Engineer: The target is acyl carrier protein from Burkholderia: MTHTIDITETIHNTCRSVLGIPDLQSDEDFFERGVSSLTIVELQIQIEQLVQRQVPTSKLMAAPTVQGWSQVYREAAAS

The starting antibody Fv, numbered sequentially along each chain, is: VH: QVQLKQSGPGLVQPGGSLSITCTVSGFSSTFYGDHWVRQSPGKGLEWLGVILRSGHGLYNTPFTSRLSINKDNSKSQVFFKMNSLQSNDTAIYYCARVPNLGFPVIEYWGQGTLVTVSA VL: DIQMTQSPVILSVSPGERVSFSCRASQSIYKNVHWYQQRTNGSPRLLIKYASYLQSGIPSRFSGSGSGTDFTLSINSVESEDIADYYCQQMLMTPVTFGAGTKLELK

A model of the two together, with the target as the first chain:
């Protein structure tokens, strides 16, 4: 059995580490927390290196939470 | 104590190229972004682009075909190159640093490089 | 693109007066606005970040307020060294955009 990467945990840990926000909740809106679209691009680059999937940046902007991003990346794998 | 020092030319012929080196001292953060902004009487302060810590560049749309931003982390240098300059590219060009990409705000500015494109 | 509109173009005041600078965003930017001072022949200098947070080393006579689309920079008692241009800037979305500036001058 291949060990699968937990996409949600990977995204959450990357966001907390890169943003320096250890209390970031998975349902918090990034823009309300002060995260910019510039920061989202940097996060996307790092996350995609770890999960080895690619999504349009526009989908990440439309669902700007850890939970939202987890769904976007899971749907990319199912396609 | 963070300082950004700029080099580069003062006079460019129409159609010519502009190169500016920005050297950053006094700072050791690993989660920064380096921006380029120019200032002209006609357009005021205009954001040109950024190079992220990862090495990826993002450019303002009008400049994507003629602008490249690169860096050398071992020398703490950022390189700005723009091609095909015309008279309306006459401006003061600034490098600037966002020290924390998690909550980006431009906190440090270079001294500026006046670039004149002769008619 | 998010447009930043500053008003007025020029503020003329006497030393000791209170002054306010207005900045309006074309869409909500929450509190993602930053204010810069630029003296003649100088580079921009960060004053206020995220609408209301005073940058280290900036005198306490400077303050900022607002959220959403309407933002204000204030100087509660103008000093001669405050004569400069003042710019607001949003950094929520690329491209990063600046207002056209407000010039502060002495009467």
């Amino acid at each position: 059995m291949t060990h699968t990467i937990d996409i949600t945990e990977t995204i959450h840990n990357t966001c907390r580490s890169v943003l320096g926000i250890p209390d970031l909740q998975s349902d918090e809106d990034f823009f309300e927390r002060g995260v910019s679209s510039l920061t989202i691009v940097e996060l996307q680059i790092q996350i995609e290196q770890l999960v080895q999937r690619q999504v349009p940046t526009s989908k990440l902007m439309a669902a700007p939470t850890v939970q939202g991003w987890s769904q976007v990346y899971r749907e990319a794998a199912a396609s | 104590q963070v300082q950004l020092k700029q080099s580069g030319p003062g006079l460019v012929q129409p159609g010519g190229s502009l190169s500016i080196t920005c050297t950053v001292s006094g700072f050791s953060s690993t989660f920064y972004g380096d921006h380029w902004v120019r200032q002209s009487p006609g357009k005021g302060l205009e954001w040109l682009g950024v190079i992220l810590r990862s090495g990826h560049g993002l450019y303002n749309t009008p400049f994507t075909s003629r602008l490249s931003i690169n860096k050398d982390n071992s020398k703490s240098q950022v390189f700005f190159k723009m091609n095909s300059l015309q008279s309306n590219d006459t401006a003061i060009y600034y490098c600037a640093r966002v020290p924390n990409l998690g909550f980006p705000v431009i906190e440090y500015w270079g001294q500026g490089t006046l670039v004149t494109v002769s008619a | 693109d998010i447009q930043m509109t500053q008003s007025p173009v020029i503020l003329s005041v006497s030393p000791g007066e209170r002054v306010s600078f207005s900045c309006r965003a074309s869409q909500s930017i929450y509190k993602n606005v930053h204010w810069y001072q630029q003296r003649t022949n100088g580079s921009p200098r960060l004053l206020i970040k995220y609408a209301s947070y005073l940058q280290s080393g900036i005198p306490s006579r400077f303050s900022g307020s607002g959220s959403g689309t309407d933002f204000t920079l204030s100087i509660n008692s103008v000093e001669s060294e405050d004569i400069a241009d003042y710019y607001c800037q949003q950094m929520l979305m690329t491209p990063v955009t600046f207002g056209a500036g407000t010039k502060l001058e002495l009467k």

Analyst: All structures and binding outcomes here are computed predictions, not measurements.

Engineer: The first step changes light leucine 92 to threonine, in CDR-L3. What is the expected effect on binding?

Analyst: Likely improved over the start, so it carries forward. Like leucine, threonine rests against target Phe31 and shares a backbone hydrogen bond with target Ser37. The gains lie elsewhere: heavy Pro104 meets target Val35, while light Asn32 and Tyr50 hydrogen-bond to the backbone of target Phe31 and Gly34, respectively. The smaller side chain may let neighbouring loops settle closer.

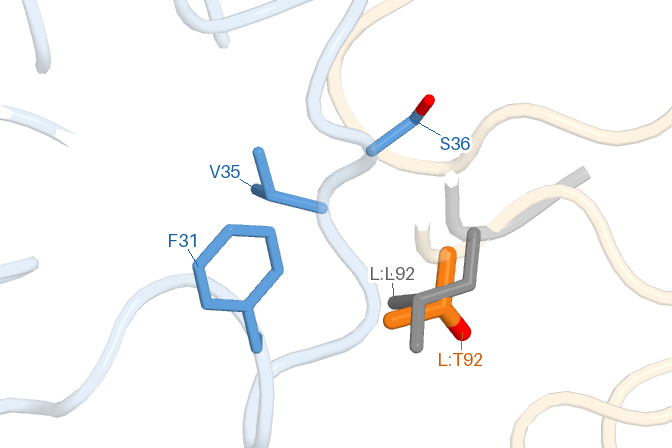
Light leucine 92 to threonine near target Phe31, Val35 and Ser36, with the old side chain gray, the new one orange and the target blue. Here and below, any dashes link polar atoms that lie close in one sampled model; the text counts only contacts that most of the models share.

Engineer: Take heavy phenylalanine 31 to isoleucine, heavy leucine 52 to serine, light asparagine 32 to arginine and light threonine 92 to arginine. Is binding unchanged?

Analyst: No, predicted binding falls sharply, and no reliable pose emerges. The heavy residues had covered target Val18, Val41 and Glu42. Shrinking them while putting long, charged arginines near target Phe31 may spoil both patches.

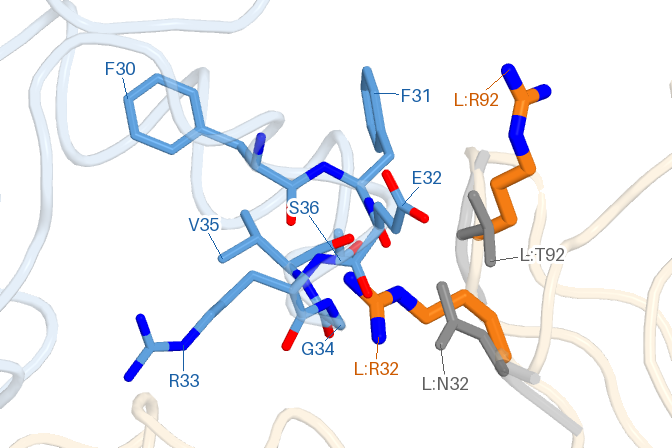
Light threonine 92 and asparagine 32 to arginine, overlaid on the earlier pose beside target Phe30 through Ser36.

Engineer: Heavy proline 104 to aspartate with light tyrosine 30 to leucine: up, down or flat?

Analyst: Far down, by prediction. Heavy Pro104, in CDR-H3, lay against target Val35 and Ser36, and light Tyr30, in CDR-L1, against target Phe31 and Glu32. The variant cannot be placed confidently, so its contacts are unknown.

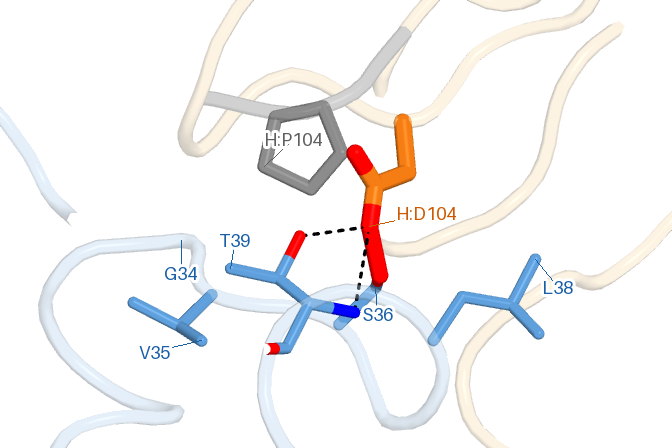
Heavy proline 104 to aspartate near target Gly34, Val35, Ser36, Leu38 and Thr39.

Engineer: How does heavy proline 104 to threonine with light asparagine 32 to valine stack up?

Analyst: Far behind the best design so far in the model, with no dependable pose. Valine lacks the amide that reached target Phe31's backbone, and losing proline may loosen CDR-H3. Either could matter.

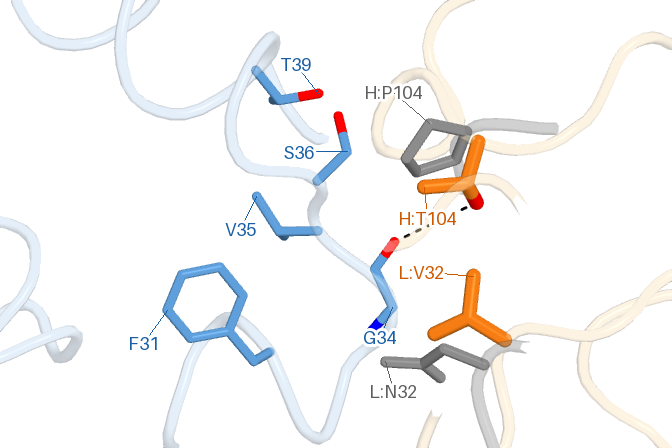
Heavy proline 104 to threonine and light asparagine 32 to valine near target Phe31, Gly34 and Ser36.

Engineer: What do you expect from heavy proline 104 to asparagine with light methionine 91 to phenylalanine?

Analyst: Binding is likely impaired. Heavy Asn104 hydrogen-bonds to target Ser36 and Thr39, and light Phe91 trades a backbone hydrogen bond to target Ser36 for packing there and on Leu38. But heavy Leu58, heavy Phe103 and light Thr94 lose target Val41, Ile21 and Leu38, respectively, which may outweigh the gains.

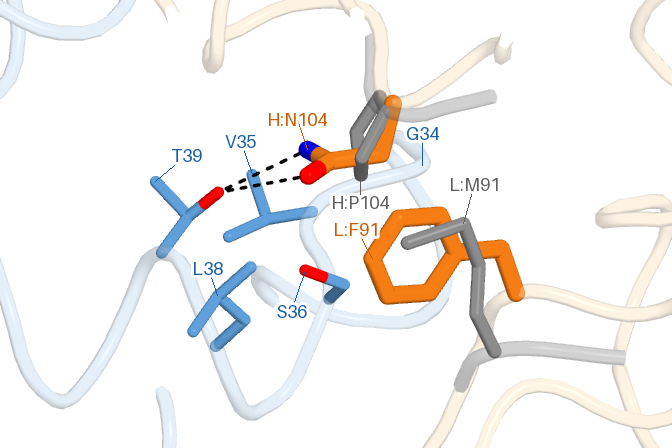
Heavy proline 104 to asparagine and light methionine 91 to phenylalanine near target Ser36, Leu38 and Thr39.

Engineer: Does heavy arginine 53 to lysine with light asparagine 32 to tyrosine leave binding unchanged?

Analyst: No, a large drop is predicted. Heavy Arg53 only grazed target Glu42, and lysine makes no lasting contact. Light Tyr32 bonds to the backbone of target Glu32 and Gly34 instead of Phe31. Its bulk may displace neighbours: light Tyr50 loses its bond to target Gly34, and CDR-H3 loses packing on target Ile21 and Val35.

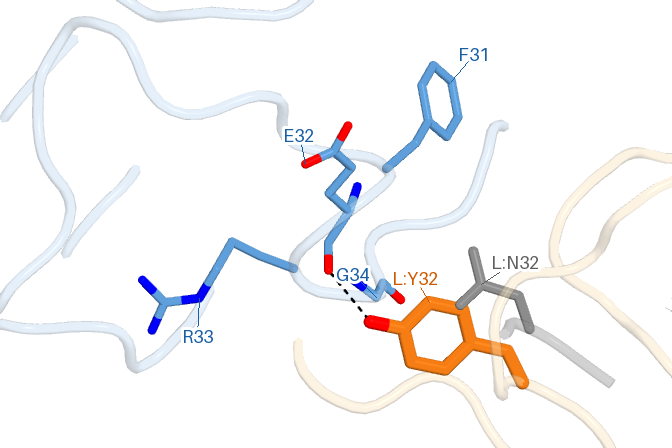
Light asparagine 32 to tyrosine beside target Phe31 through Gly34.

Engineer: Up, down or flat for heavy proline 104 to aspartate alone?

Analyst: Steeply down in the prediction, with no trustworthy pose. In these surroundings, giving up proline's packing on target Val35 and Ser36 for a charge seems costly. This change alone could account for the third step's drop.

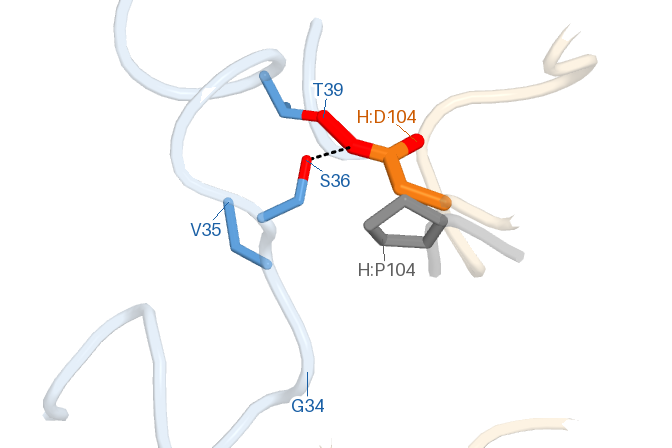
Heavy proline 104 to aspartate near target Gly34, Val35, Ser36 and Thr39.

Engineer: How does heavy leucine 58 to valine compare, combined with light tyrosine 30 to methionine, asparagine 32 to valine and threonine 94 to leucine?

Analyst: It is predicted to fall far behind, and its placement is uncertain. The old residues engaged target Val41, Phe31, Glu32, Ser37 and Leu38. Every replacement is nonpolar, so hydrophobicity alone seems a poor substitute for fit.

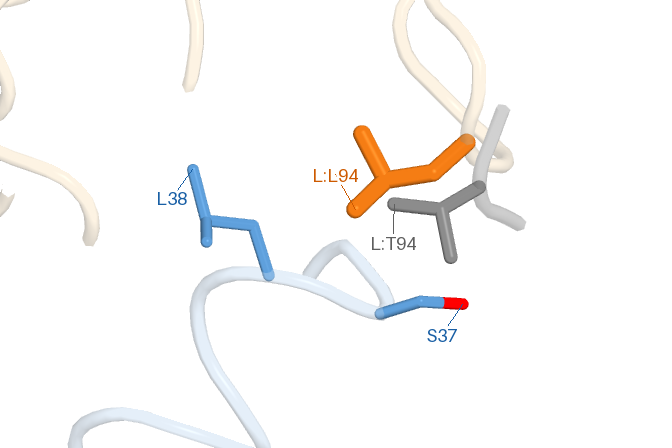
Light threonine 94 to leucine beside target Ser37 and Leu38.

Engineer: What is expected of heavy phenylalanine 31 to glutamate with light threonine 94 to glycine?

Analyst: Likely improved binding, and both carry forward. Heavy Glu31, in CDR-H1, only brushes target Val18, where phenylalanine packed against it and Glu42. Light Gly94 keeps the backbone hydrogen bond to target Ser37 but releases Leu38, which now meets heavy framework Trp47. Glycine may make room for that, though neither change is isolated.

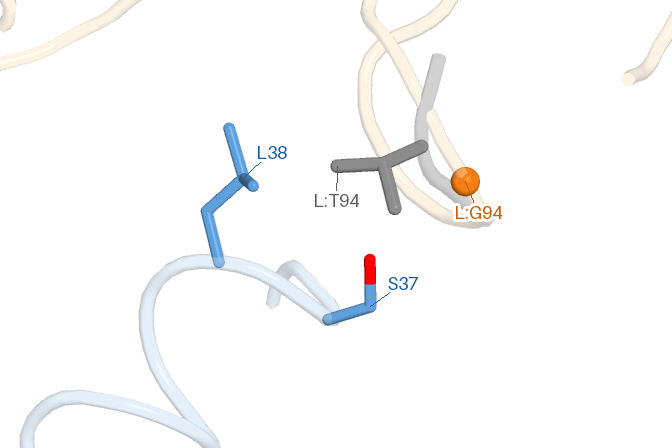
Light threonine 94 to glycine beside target Ser37 and Leu38.

Engineer: Is binding unchanged by heavy arginine 53 to histidine, glycine 102 to threonine and phenylalanine 103 to arginine, plus light methionine 93 to valine?

Analyst: No, modelled binding drops heavily, without a credible pose. Heavy Phe103 covered target Ile21, and light Met93 covered target Phe31; a charge and a shorter side chain may serve those nonpolar partners poorly. Heavy Gly102 skimmed target Leu19 and Gly34, perhaps leaving little room for threonine.

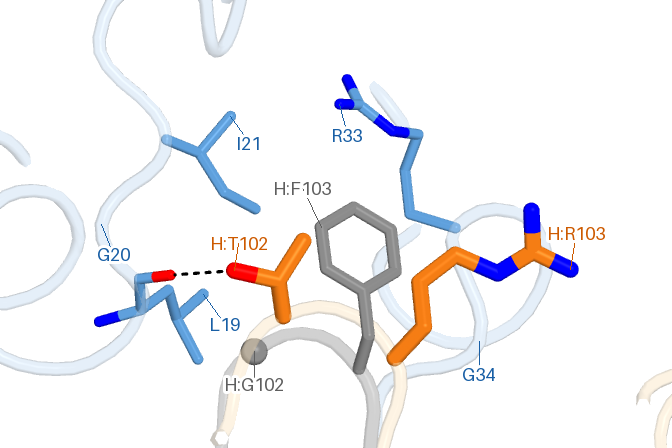
Heavy glycine 102 to threonine and phenylalanine 103 to arginine near target Leu19, Ile21 and Gly34.

Engineer: Heavy glutamate 31 to aspartate, leucine 58 to phenylalanine, leucine 101 to isoleucine and proline 104 to tyrosine: which direction?

Analyst: Down, as computed. Heavy Asp31 loses touch with the target, while heavy Ile101 adds packing on target Val18. Both new rings reach target Leu38 and may crowd it, since heavy Trp47 loses that contact. Heavy Leu52 also leaves target Val41, and heavy Ser54 loses its bond to target Glu42.

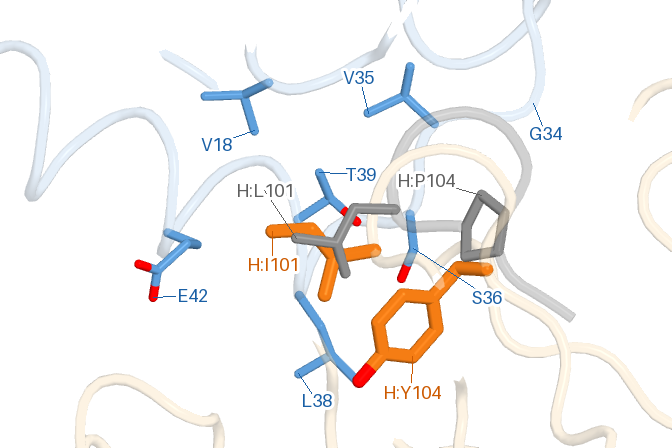
Heavy proline 104 to tyrosine and leucine 101 to isoleucine near target Val18, Ser36, Leu38 and Thr39.

Engineer: How does light methionine 91 to phenylalanine stack up alone?

Analyst: Behind the best design so far, by prediction. Methionine lightly touched target Ser36 and Ser37, whereas the ring packs against target Ser36 and Leu38. These contacts don't explain the decline.

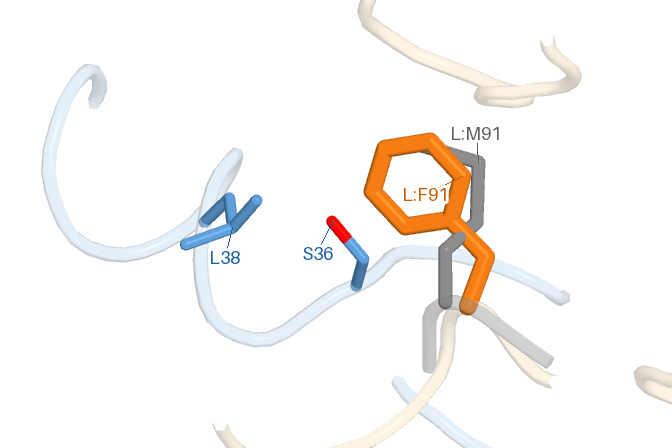
Light methionine 91 to phenylalanine beside target Ser36 and Leu38.

Engineer: What about heavy glutamate 31 to phenylalanine, leucine 52 to phenylalanine and proline 104 to aspartate, with light methionine 91 to phenylalanine?

Analyst: Binding is likely improved, and all four carry forward. Heavy Phe31 covers target Ser17 and Val18. Heavy Phe52, in CDR-H2, exchanges target Val41 for Leu38, which light Phe91 also meets. Heavy Asp104 hydrogen-bonds to target Gly34, Ser36 and Thr39, and heavy His56 to target Glu42, though heavy Phe103 leaves target Ile21.

Aspartate suits the hydroxyls and exposed backbone at the start of a target helix. Yet heavy Asp104 and light Phe91 each lowered predicted binding alone, so their value seems to depend on the surrounding changes.

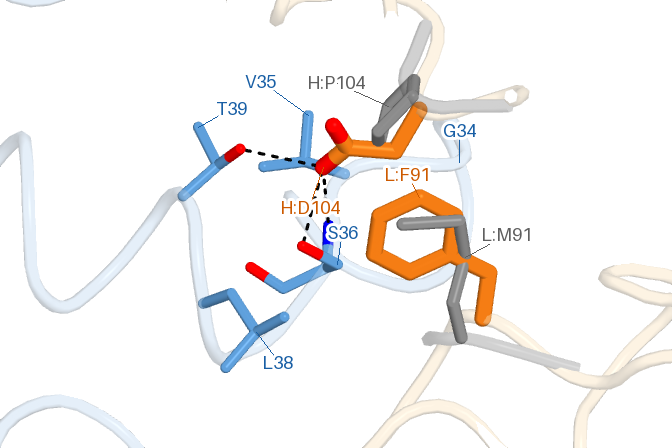
Heavy proline 104 to aspartate and light methionine 91 to phenylalanine near target Gly34, Ser36, Leu38 and Thr39.

Engineer: Do heavy phenylalanine 52 to aspartate, histidine 56 to threonine and glycine 102 to serine, with light valine 96 to tryptophan, leave binding unchanged?

Analyst: No, predicted binding plunges and the pose is unresolved. Aspartate replaces a ring beside target Leu38 and may repel target Glu42, which also loses its histidine partner. Serine could disturb heavy Gly102's backbone bond with target Leu19, and tryptophan could crowd target Leu38.

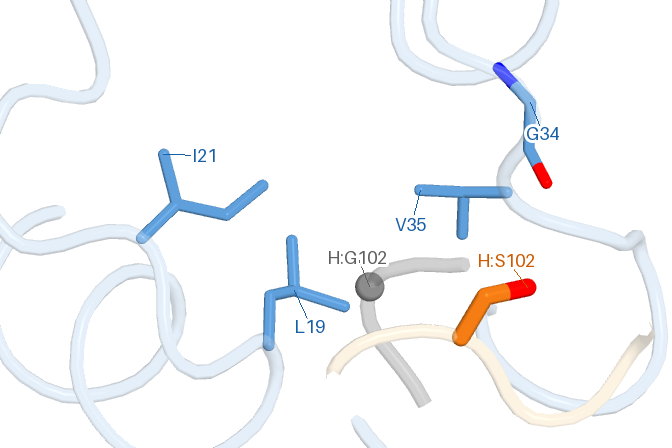
Heavy glycine 102 to serine, overlaid on the earlier pose near target Leu19, Ile21, Gly34 and Val35.

Engineer: Up, down or flat for heavy phenylalanine 52 to leucine and histidine 56 to tyrosine, with light threonine 92 to leucine and glycine 94 to serine?

Analyst: Far down in the model. Heavy Leu52 keeps the same partners, and both light residues still bond to target Ser37. Heavy Tyr56, however, gives up the hydrogen bond to target Glu42 and spreads onto Leu38 and Val41, possibly displacing heavy Trp47 and Leu58, which lose their packing there. New contacts, including light Leu92 on target Phe31, apparently don't compensate.

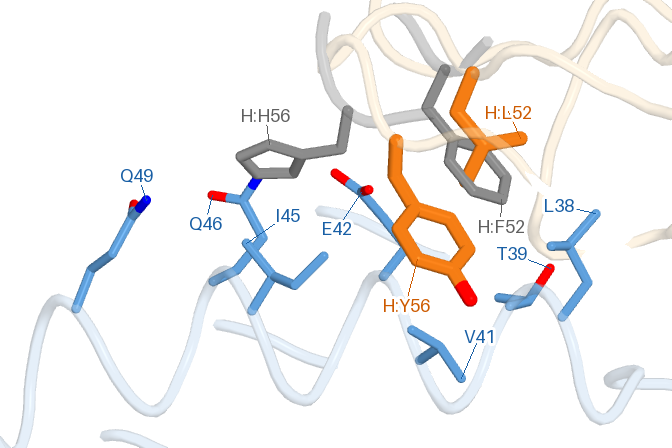
Heavy histidine 56 to tyrosine and phenylalanine 52 to leucine near target Leu38, Val41, Glu42 and Ile45.

Engineer: Which design is best overall?

Analyst: The one from step thirteen, predicted to bind far better than the start. It differs by heavy Phe52 and Asp104 and light Phe91, Thr92 and Gly94: VH: QVQLKQSGPGLVQPGGSLSITCTVSGFSSTFYGDHWVRQSPGKGLEWLGVIFRSGHGLYNTPFTSRLSINKDNSKSQVFFKMNSLQSNDTAIYYCARVPNLGFDVIEYWGQGTLVTVSA VL: DIQMTQSPVILSVSPGERVSFSCRASQSIYKNVHWYQQRTNGSPRLLIKYASYLQSGIPSRFSGSGSGTDFTLSINSVESEDIADYYCQQFTMGPVTFGAGTKLELK

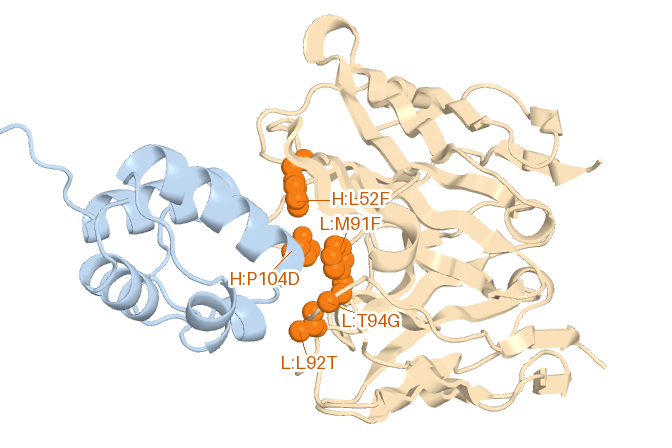
The final complex, target pale blue and binder pale orange, with side chains that differ from the start as orange spheres.

Engineer: What does this target want from a binder?

Analyst: The predictions favor a nonpolar cradle for target Leu38, built from heavy Trp47, Phe52 and Leu58 and light Phe91. With that in place, heavy Asp104 can bond to target Ser36 and Thr39. Target Glu42 suits hydrogen-bond donors, here heavy Ser54 and His56, and target Phe31 suits packing from light Tyr30 and Met93. Light Asn32 and Tyr50 supply polar groups for the target's backbone, while small residues at light 92 and 94 and heavy 102 bond through their own backbones.

The predictions disfavor adding heavy Asp104 or light Phe91 alone. Replacing light Asn32 or heavy His56, or enlarging heavy Gly102 or light Gly94, also looks risky, though those changes appear only in combinations.